The target is an acyl carrier protein from Alphaproteobacteria: MKAKIREIVAKTVELPGGIDRLTDTSDLYEAGMTSFGSVQLMLALEEAFDVEFPERMLNRKLFSSLATISAALEELAPAGAEG

The starting binder is a nanobody of 121 residues: QVQLQESGGGLVQPGGSLRLSCAASGFTSDRFLLSWVRQAPGEGREWVSSILWSSGETWYADSVKGRFTIARDNVKNTLYLLMDSLKSDDTAVYYCAKLDGGGGPPQFLYWGQGTQVTVSS

Structure prediction before any mutation:
């Protein structure tokens, strides 16, 4: 999951130093992600994982790191399990 | 079919305020982002703000944060941009646009015709 998230961030958000220099807990905004970048990232993640982030999750904290993104997607992904 | 039409632009003095409107129709769901994007003379298009229609969650460019407010009325299907403390470099054509994802970087695929905002001393 985090490898896929890392790939999507790299494709979607222009980070000055690139994604490879960041740990899973590194702050993406401090790394250079803009507010528009977070909007683009939200859409890219929803499309890639076939999920919709509930409004309670949609805040600055959600997109602050790869770890927070991964945790949110793990919470949402089990709901898509095969019946 | 998605249709977007902006209104409310005009001439205003620095420090002044305007409210822009965008009549929106043709959506098949309420899970979409509507945005304001502006283009100053001789410049590229600059994203200003977005709102997630279903939840009302908002995002702003640093250049307008604290001065502009995006809002929606999902009964009238109307998007608003409330602009305060306007500066001369806010002069631009303001577009209402729908931001689409699609497996690559999201793109604005549906645009209105634009409304002119001129901030002049």
């Amino acid at each position: 999951m985090k490898a896929k998230i890392r790939e999507i961030v790299a494709k979607t958000v222009e980070l000055p130093g690139g994604i490879d220099r960041l740990t899973d807990t590194s702050d993406l905004y401090e790394a250079g992600m803009t507010s528009f970048g977070s909007v683009q990232l939200m859409l890219a993640l929803e499309e890639a994982f076939d999920v919709e982030f509930p409004e309670r999750m949609l805040n600055r904290k959600l997109f602050s790191s790869l770890a927070t993104i991964s945790a949110a997607l793990e919470e949402l992904a089990p709901a898509g399990a095969e019946g | 079919q998605v249709q977007l039409q902006e209104s409310g632009g005009g001439l205003v003095q620095p420090g002044g305020s305007l409210r822009l409107s965008c009549a929106a129709s043709g959506f098949t769901s309420d899970r979409f982002l509507l945005s304001w994007v502006r283009q100053a003379p001789g410049e590229g298009r600059e994203w200003v703000s977005s709102i997630l229609w279903s939840s009302g969650e908002t995002w702003y460019a640093d250049s307008v944060k604290g001065r502009f407010t995006i809002a929606r009325d999902n009964v009238k299907n109307t998007l608003y941009l409330l602009m305060d403390s306007l500066k001369s470099d806010d002069t631009a054509v303001y577009y209402c646009a729908k931001l689409d994802g699609g497996g690559g970087p999201p793109q604005f695929l549906y645009w209105g015709q634009g409304t002119q905002v001129t901030v002049s001393s």

Numbering runs sequentially along each chain and follows no antibody scheme. The site is a largely helical, hydrophobic patch formed by target Phe36, Val39, Met42 and Leu43, with an acidic border that includes Glu46, Glu47, Glu52 and Glu55. The nanobody covers the patch with Leu33 from CDR1, Trp59 from CDR2, the framework's Trp47, and Leu99, Pro106 and Phe108 from CDR3. Along the edge, binder Arg31 forms a salt bridge with target Glu46, while binder Ser55 and Glu57 rest against target Glu55 and Leu58, respectively.

All structures and outcomes here come from computer predictions of the interface, with nothing measured. Each design is built on the running best, initially the starting nanobody, and compared with it.

The first design combines W59K in CDR2 with P105D in CDR3 and scores below the start. Binder Trp59 had covered target Val39 and Met42, whereas Pro105 only grazed target Lys11. The variant cannot be placed reliably, so its contacts are unknown. Trading a broad aromatic ring for a charge over hydrophobic residues is a plausible cost, though the two replacements cannot be separated.

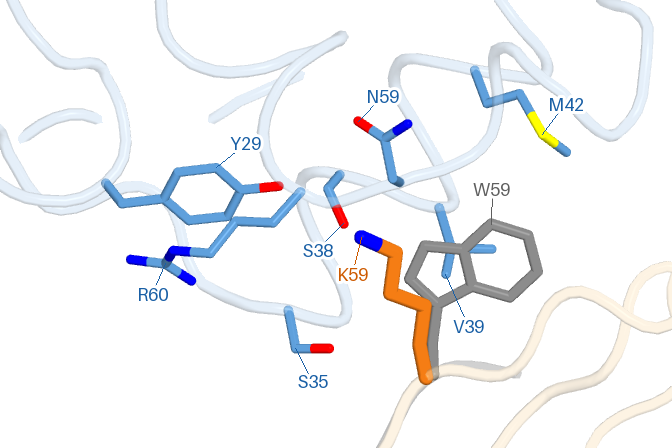
W59K near target Val39 and Met42, with the old side chain gray, the new one orange and target residues blue. Throughout, dashed lines are the polar contacts of just the one model drawn; the text follows the consensus of the predictions, so the two can differ.

R31Y in CDR1, with P105E and P106Y in CDR3, comes out behind in the prediction. Besides pairing with target Glu46, binder Arg31 lay against target Glu52 and hydrogen-bonded to the backbone of Phe53. Binder Pro106 sat on target Gln40 and Leu43. No dependable binding geometry emerges, perhaps because the design removes both a complementary charge and the prolines that restrain CDR3.

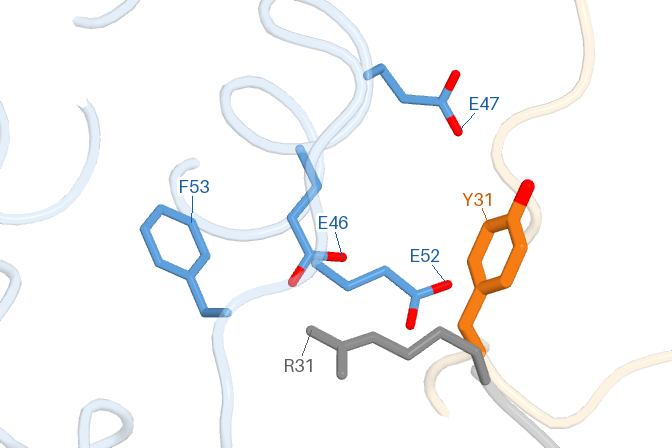
R31Y beside target Glu46, Glu47, Glu52 and Phe53.

With L33V alone, in CDR1, the modelled interface improves. Leucine touched target Val39, Met42 and Leu43; the shorter valine keeps Val39 and Leu43 and gives up Met42. Elsewhere, the backbone of binder Pro106 gains a hydrogen bond to target Gln40, suggesting that a smaller side chain lets the surfaces settle together more favorably. This becomes the running best, and its Arg31 forms salt bridges with both target Glu46 and Glu52.

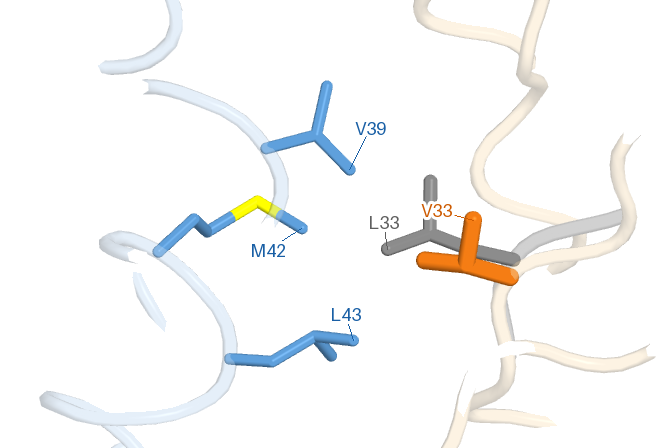
L33V against target Val39, Met42 and Leu43.

Threonine at three positions, R31T, V33T and G101T, is predicted to destabilize the complex severely. Threonine cannot reproduce the salt bridges of binder Arg31, and at position 33 it brings a hydroxyl to where valine met target Val39 and Leu43. Binder Gly101, in CDR3, had only brushed target Glu47. Without a trustworthy model of the complex, the CDR1 changes are suspects and no more.

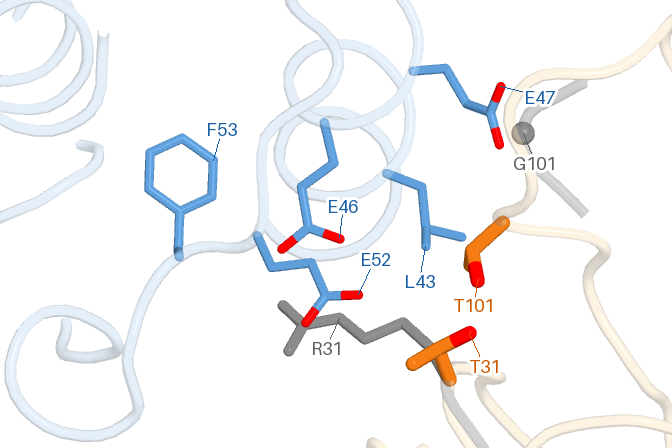
G101T and R31T with target Leu43, Glu46, Glu47 and Glu52.

Predicted affinity falls steeply with R31Y, W59I and L99I. Binder Leu99 had reached target Phe36, Val39, Gln40 and Leu43, and isoleucine, although equal in size, branches closer to the backbone. With the binder's arginine and tryptophan also gone, both charge pairing and hydrophobic fit may suffer, and the nanobody finds no clear position on the target.

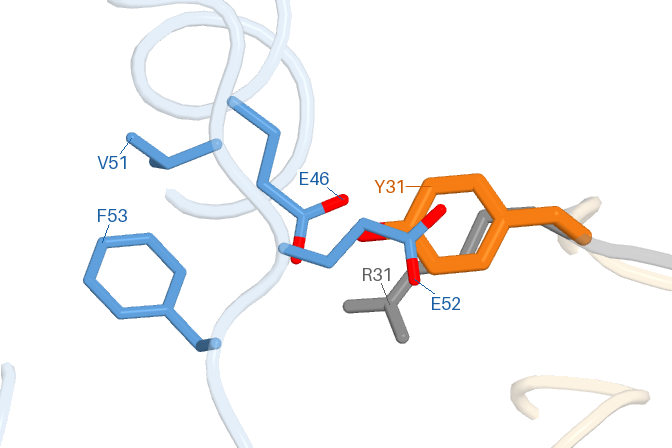
R31Y near target Glu46, Val51, Glu52 and Phe53.

The design carrying L52S in CDR2 and P106S in CDR3 scores far below the running best. Binder Leu52 had rested on target Met42, and binder Pro106 on target Gln40, Leu43 and Ala44. The variant's placement is uncertain, but small, polar serines would probably cover these surfaces poorly. Evidently, keeping Arg31 is not enough by itself.

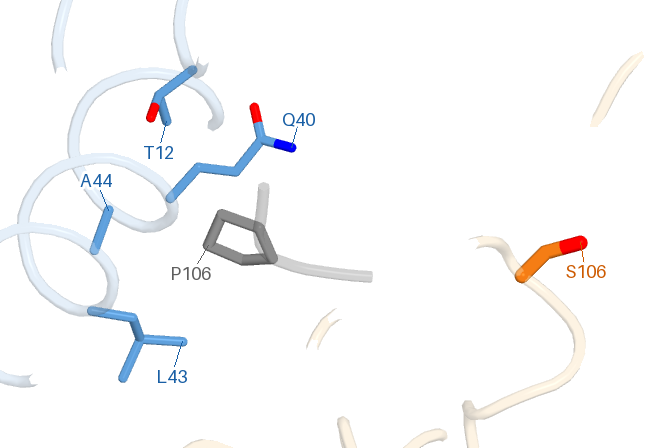
P106S among target Thr12, Gln40, Leu43 and Ala44.

R31V, made on its own, comes out far behind in the prediction. Valine is short and uncharged, with no side-chain donor to offer target Glu46, Glu52 or the Phe53 backbone, and no convincing complex results. Because nothing else changes, this loss can be assigned to binder position 31.

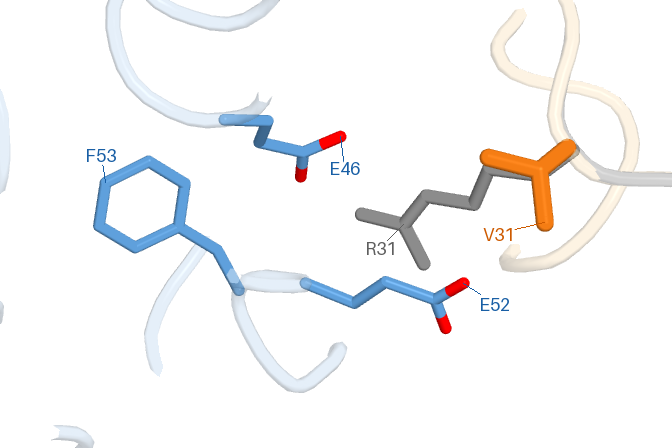
R31V facing target Glu46, Glu52 and Phe53.

When L52T is paired with G101V, the modelled interface deteriorates. Binder Thr52 still touches target Met42, and Val101 now lies against target Leu43 and Glu47. Binder Ser50 also meets target Val39, and Trp59 hydrogen-bonds to target Ser38. These gains do not explain the result, and they show that added contact need not mean a better design.

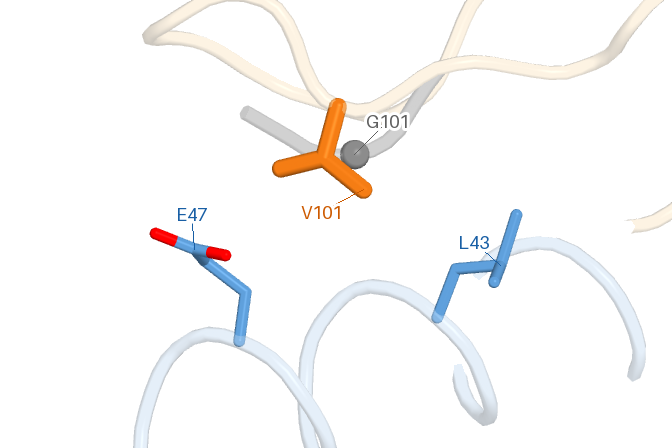
G101V next to target Leu43 and Glu47.

R31S, G101F and P105W together send predicted affinity sharply down. Large aromatics replace binder residues that only skimmed target Glu47 and Lys11, while serine removes the arginine's charge and reach. The model offers no reliable arrangement. Given R31V, losing the arginine could be sufficient, so little can be concluded about the aromatics.

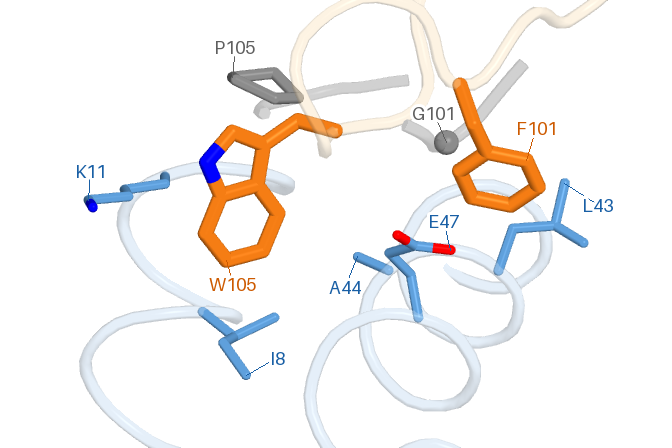
P105W and G101F near target Lys11, Leu43, Ala44 and Glu47.

A design confined to CDR2, with L52F, S55K and W59Q, scores far below the running best. Binder Leu52 and Trp59 had shared target Met42, and binder Ser55 touched target Glu55. Lysine could in principle pair with that glutamate, but there is no credible geometry to show it. Disturbing the hydrophobic cover over target Val39 and Met42 may outweigh any such attraction.

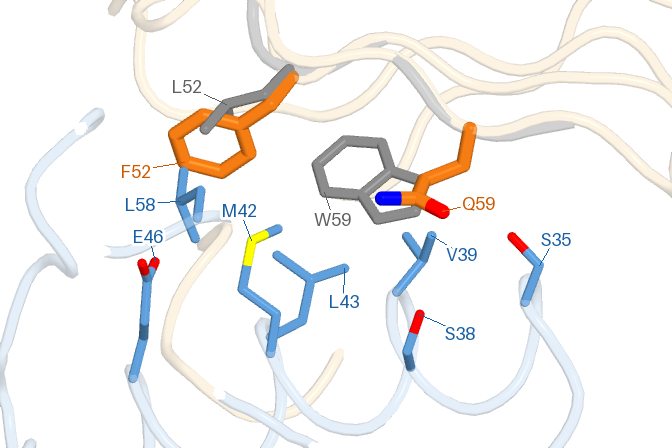
W59Q and L52F around target Ser38, Val39, Met42 and Leu43.

The combination of R31I, V33I and E57F is predicted to destabilize the complex. Binder Ile31 touches target Glu46 and Glu52 without the former salt bridges or hydrogen bond, while Ile33 keeps valine's partners. In CDR2, Phe57 extends beyond target Leu58 to Met42 and Asn59. Among other shifts, binder Leu99 leaves target Phe36. The added packing apparently fails to repay the lost polar interactions.

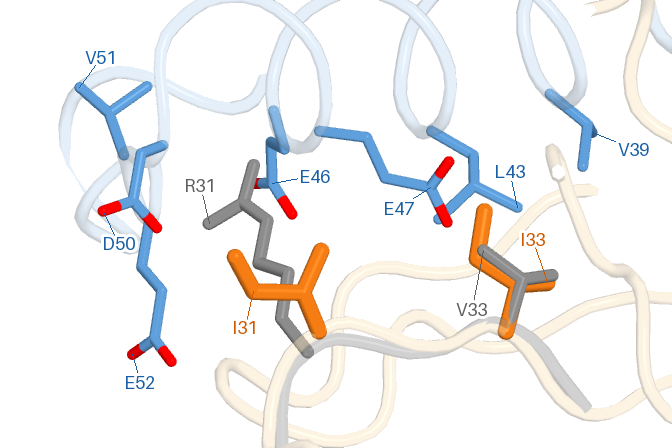
R31I and V33I with target Val39, Leu43, Glu46 and Glu52.

With E57L, W59M and G102R, the modelled interface deteriorates badly. Binder Glu57 had leaned on target Leu58, and Gly102 in CDR3 scarcely reached target Glu47. The new contacts cannot be established. Flexible methionine may be a poor substitute for tryptophan's flat ring over target Val39 and Met42, although the other replacements could contribute.

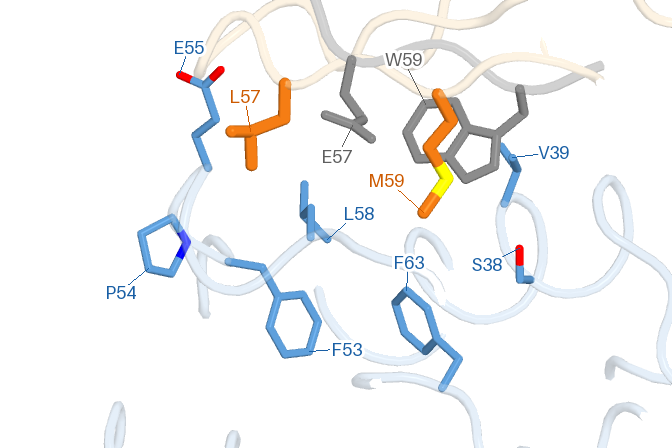
W59M and E57L near target Ser38, Val39, Glu55 and Leu58.

V33Y with E57L comes out behind in the prediction. Binder Tyr33 contacts target Val39, Met42 and Leu43 and adds a hydrogen bond to Glu46, while Leu57 stays on target Leu58. However, binder Asp100 now sits close to target Glu47. Repulsion between those acids may be a cost, as may bulk at position 33, where leucine also fares worse than valine.

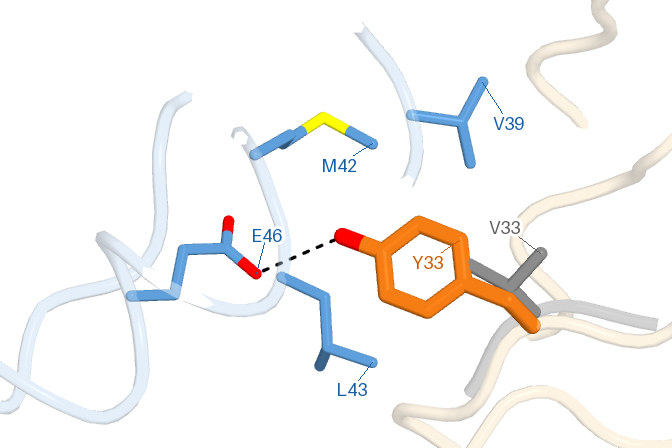
V33Y against target Val39, Met42, Leu43 and Glu46.

The single replacement R31N causes a large fall in predicted affinity and leaves the binding geometry unresolved. Asparagine can donate hydrogen bonds, but it is neutral and much shorter than arginine. Taken with R31V, this suggests that polarity alone does not satisfy target Glu46 and Glu52, and that charge and reach matter.

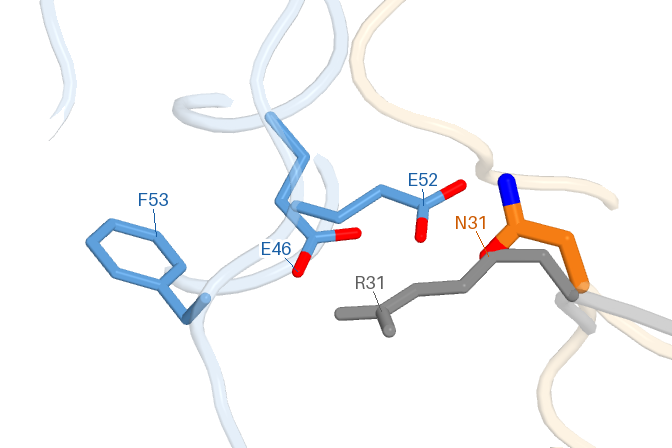
R31N beside target Glu46, Glu52 and Phe53.

S55L in CDR2 and G102V in CDR3 are together predicted to stabilize the complex. Binder Leu55 lies against target Glu55 as serine did, Val102 remains at the fringe of target Glu47, and the hydrogen bond from binder Pro106 to target Gln40 disappears. These contacts offer no clear explanation, though leucine may cover more of the glutamate's nonpolar stem. Both replacements enter the running best.

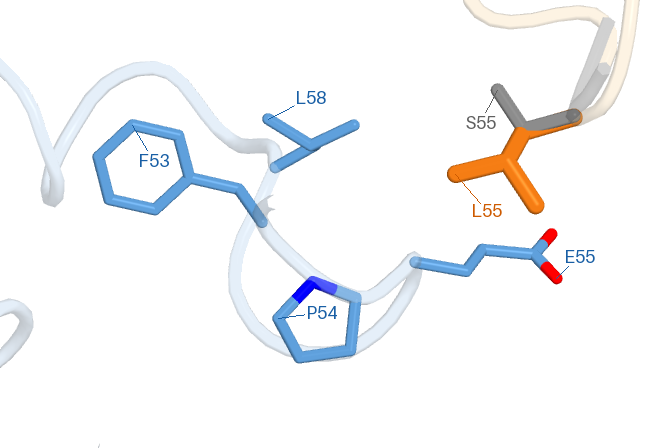
S55L near target Phe53, Pro54, Glu55 and Leu58.

The design with E57V, G101N and P105I scores above the running best and takes its place. Where glycine hardly met the target, binder Asn101 hydrogen-bonds to the backbone of target Leu43 and to Glu47. Binder Val57 touches target Glu55 as well as Leu58, and removes a negative charge near an acidic surface. Binder Ile105 has no consistent partner. Binder Pro106 regains its hydrogen bond, and Ser50 meets target Val39 as Leu99 leaves it. This comparison alone cannot divide the credit.

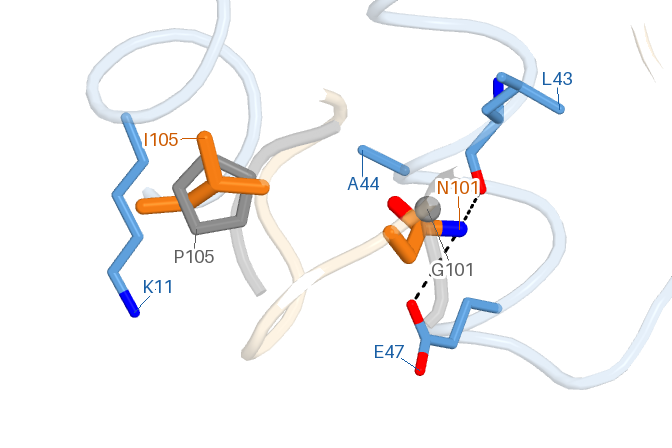
G101N and P105I with target Lys11, Leu43, Ala44 and Glu47.

F108V, in CDR3, is predicted to destabilize the complex greatly. Binder Phe108 had lain against target Phe36, whereas valine makes no lasting contact with the target. The aromatic pairing probably closes off this end of the hydrophobic patch, and valine appears too short to do the same.

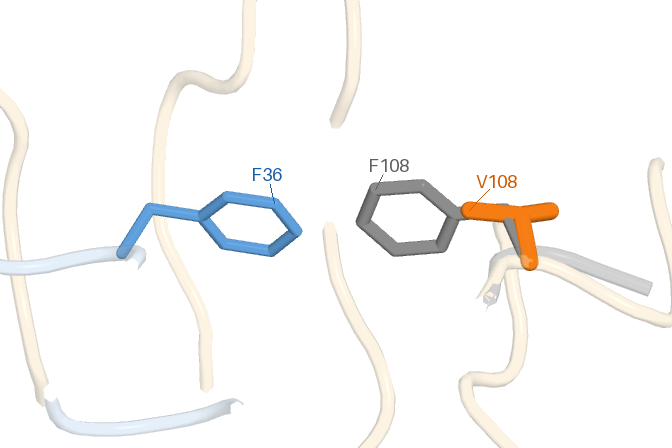
F108V opposite target Phe36.

Predicted affinity falls when N101G restores the original glycine. The hydrogen bonds to target Leu43 and Glu47 vanish, and binder Ser50 loses target Val39, although Ile105 picks up target Lys11. This reversal isolates one of the three replacements accepted together and supports a contribution from Asn101 itself, which stays in the running best.

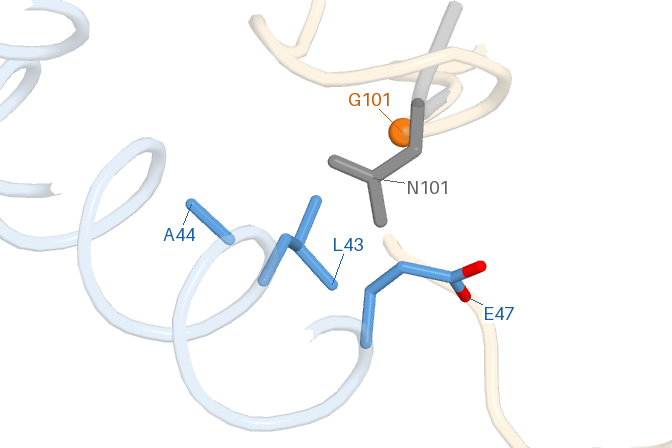
N101G beside target Leu43, Ala44 and Glu47.

R31E with V57Y comes out behind in the prediction. Binder Glu31 places a negative charge near target Glu46 and Glu52, likely turning attraction into repulsion. Binder Tyr57 keeps target Leu58 and exchanges Glu55 for Asn59, and Trp59 gains a hydrogen bond to target Ser38. The setback is milder than for R31V or R31N, but the parent design and accompanying replacement differ, so glutamate cannot be called the better substitute.

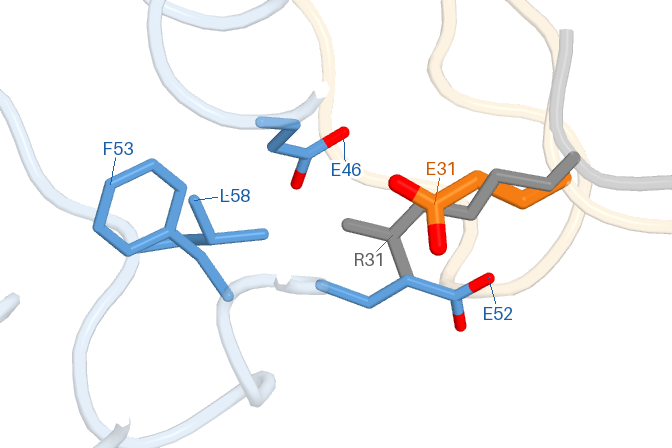
R31E near target Glu46, Glu52, Phe53 and Leu58.

The best design overall carries L33V, S55L, E57V, G101N, G102V and P105I, and it scores far above the start, with a confidently predicted interface: QVQLQESGGGLVQPGGSLRLSCAASGFTSDRFVLSWVRQAPGEGREWVSSILWSLGVTWYADSVKGRFTIARDNVKNTLYLLMDSLKSDDTAVYYCAKLDNVGGIPQFLYWGQGTQVTVSS

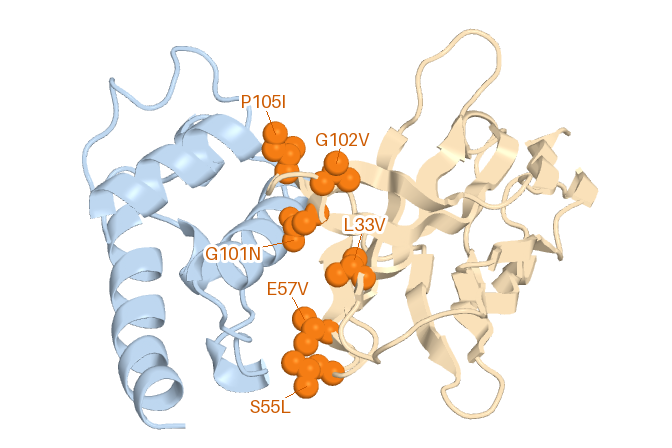
The whole final complex, with the target pale blue, the binder pale orange and side chains that differ from the start as orange spheres.

Against this target, the predictions favor a binder that covers the hydrophobic patch closely and offers charge and hydrogen bonds to its acidic border. Single replacements give the firmest evidence. Position 31 does best with arginine, reaching target Glu46, Glu52 and the Phe53 backbone. Position 108 benefits from an aromatic ring against target Phe36, position 33 from a compact valine beside target Leu43, and position 101 from asparagine, which hydrogen-bonds to target Glu47 and the Leu43 backbone.

Combined replacements give weaker support for keeping binder Trp59 and Leu52 over target Met42, and Leu99 and Pro106 around target Gln40 and Leu43. Aliphatic residues at binder positions 55 and 57 accompany predicted gains, but their separate effects are unknown, as are those of Val102 and Ile105. The predictions argue against neutral or acidic residues at position 31, extra bulk at 33, a short side chain at 108, and polar substitutes for the residues that cover the hydrophobic patch.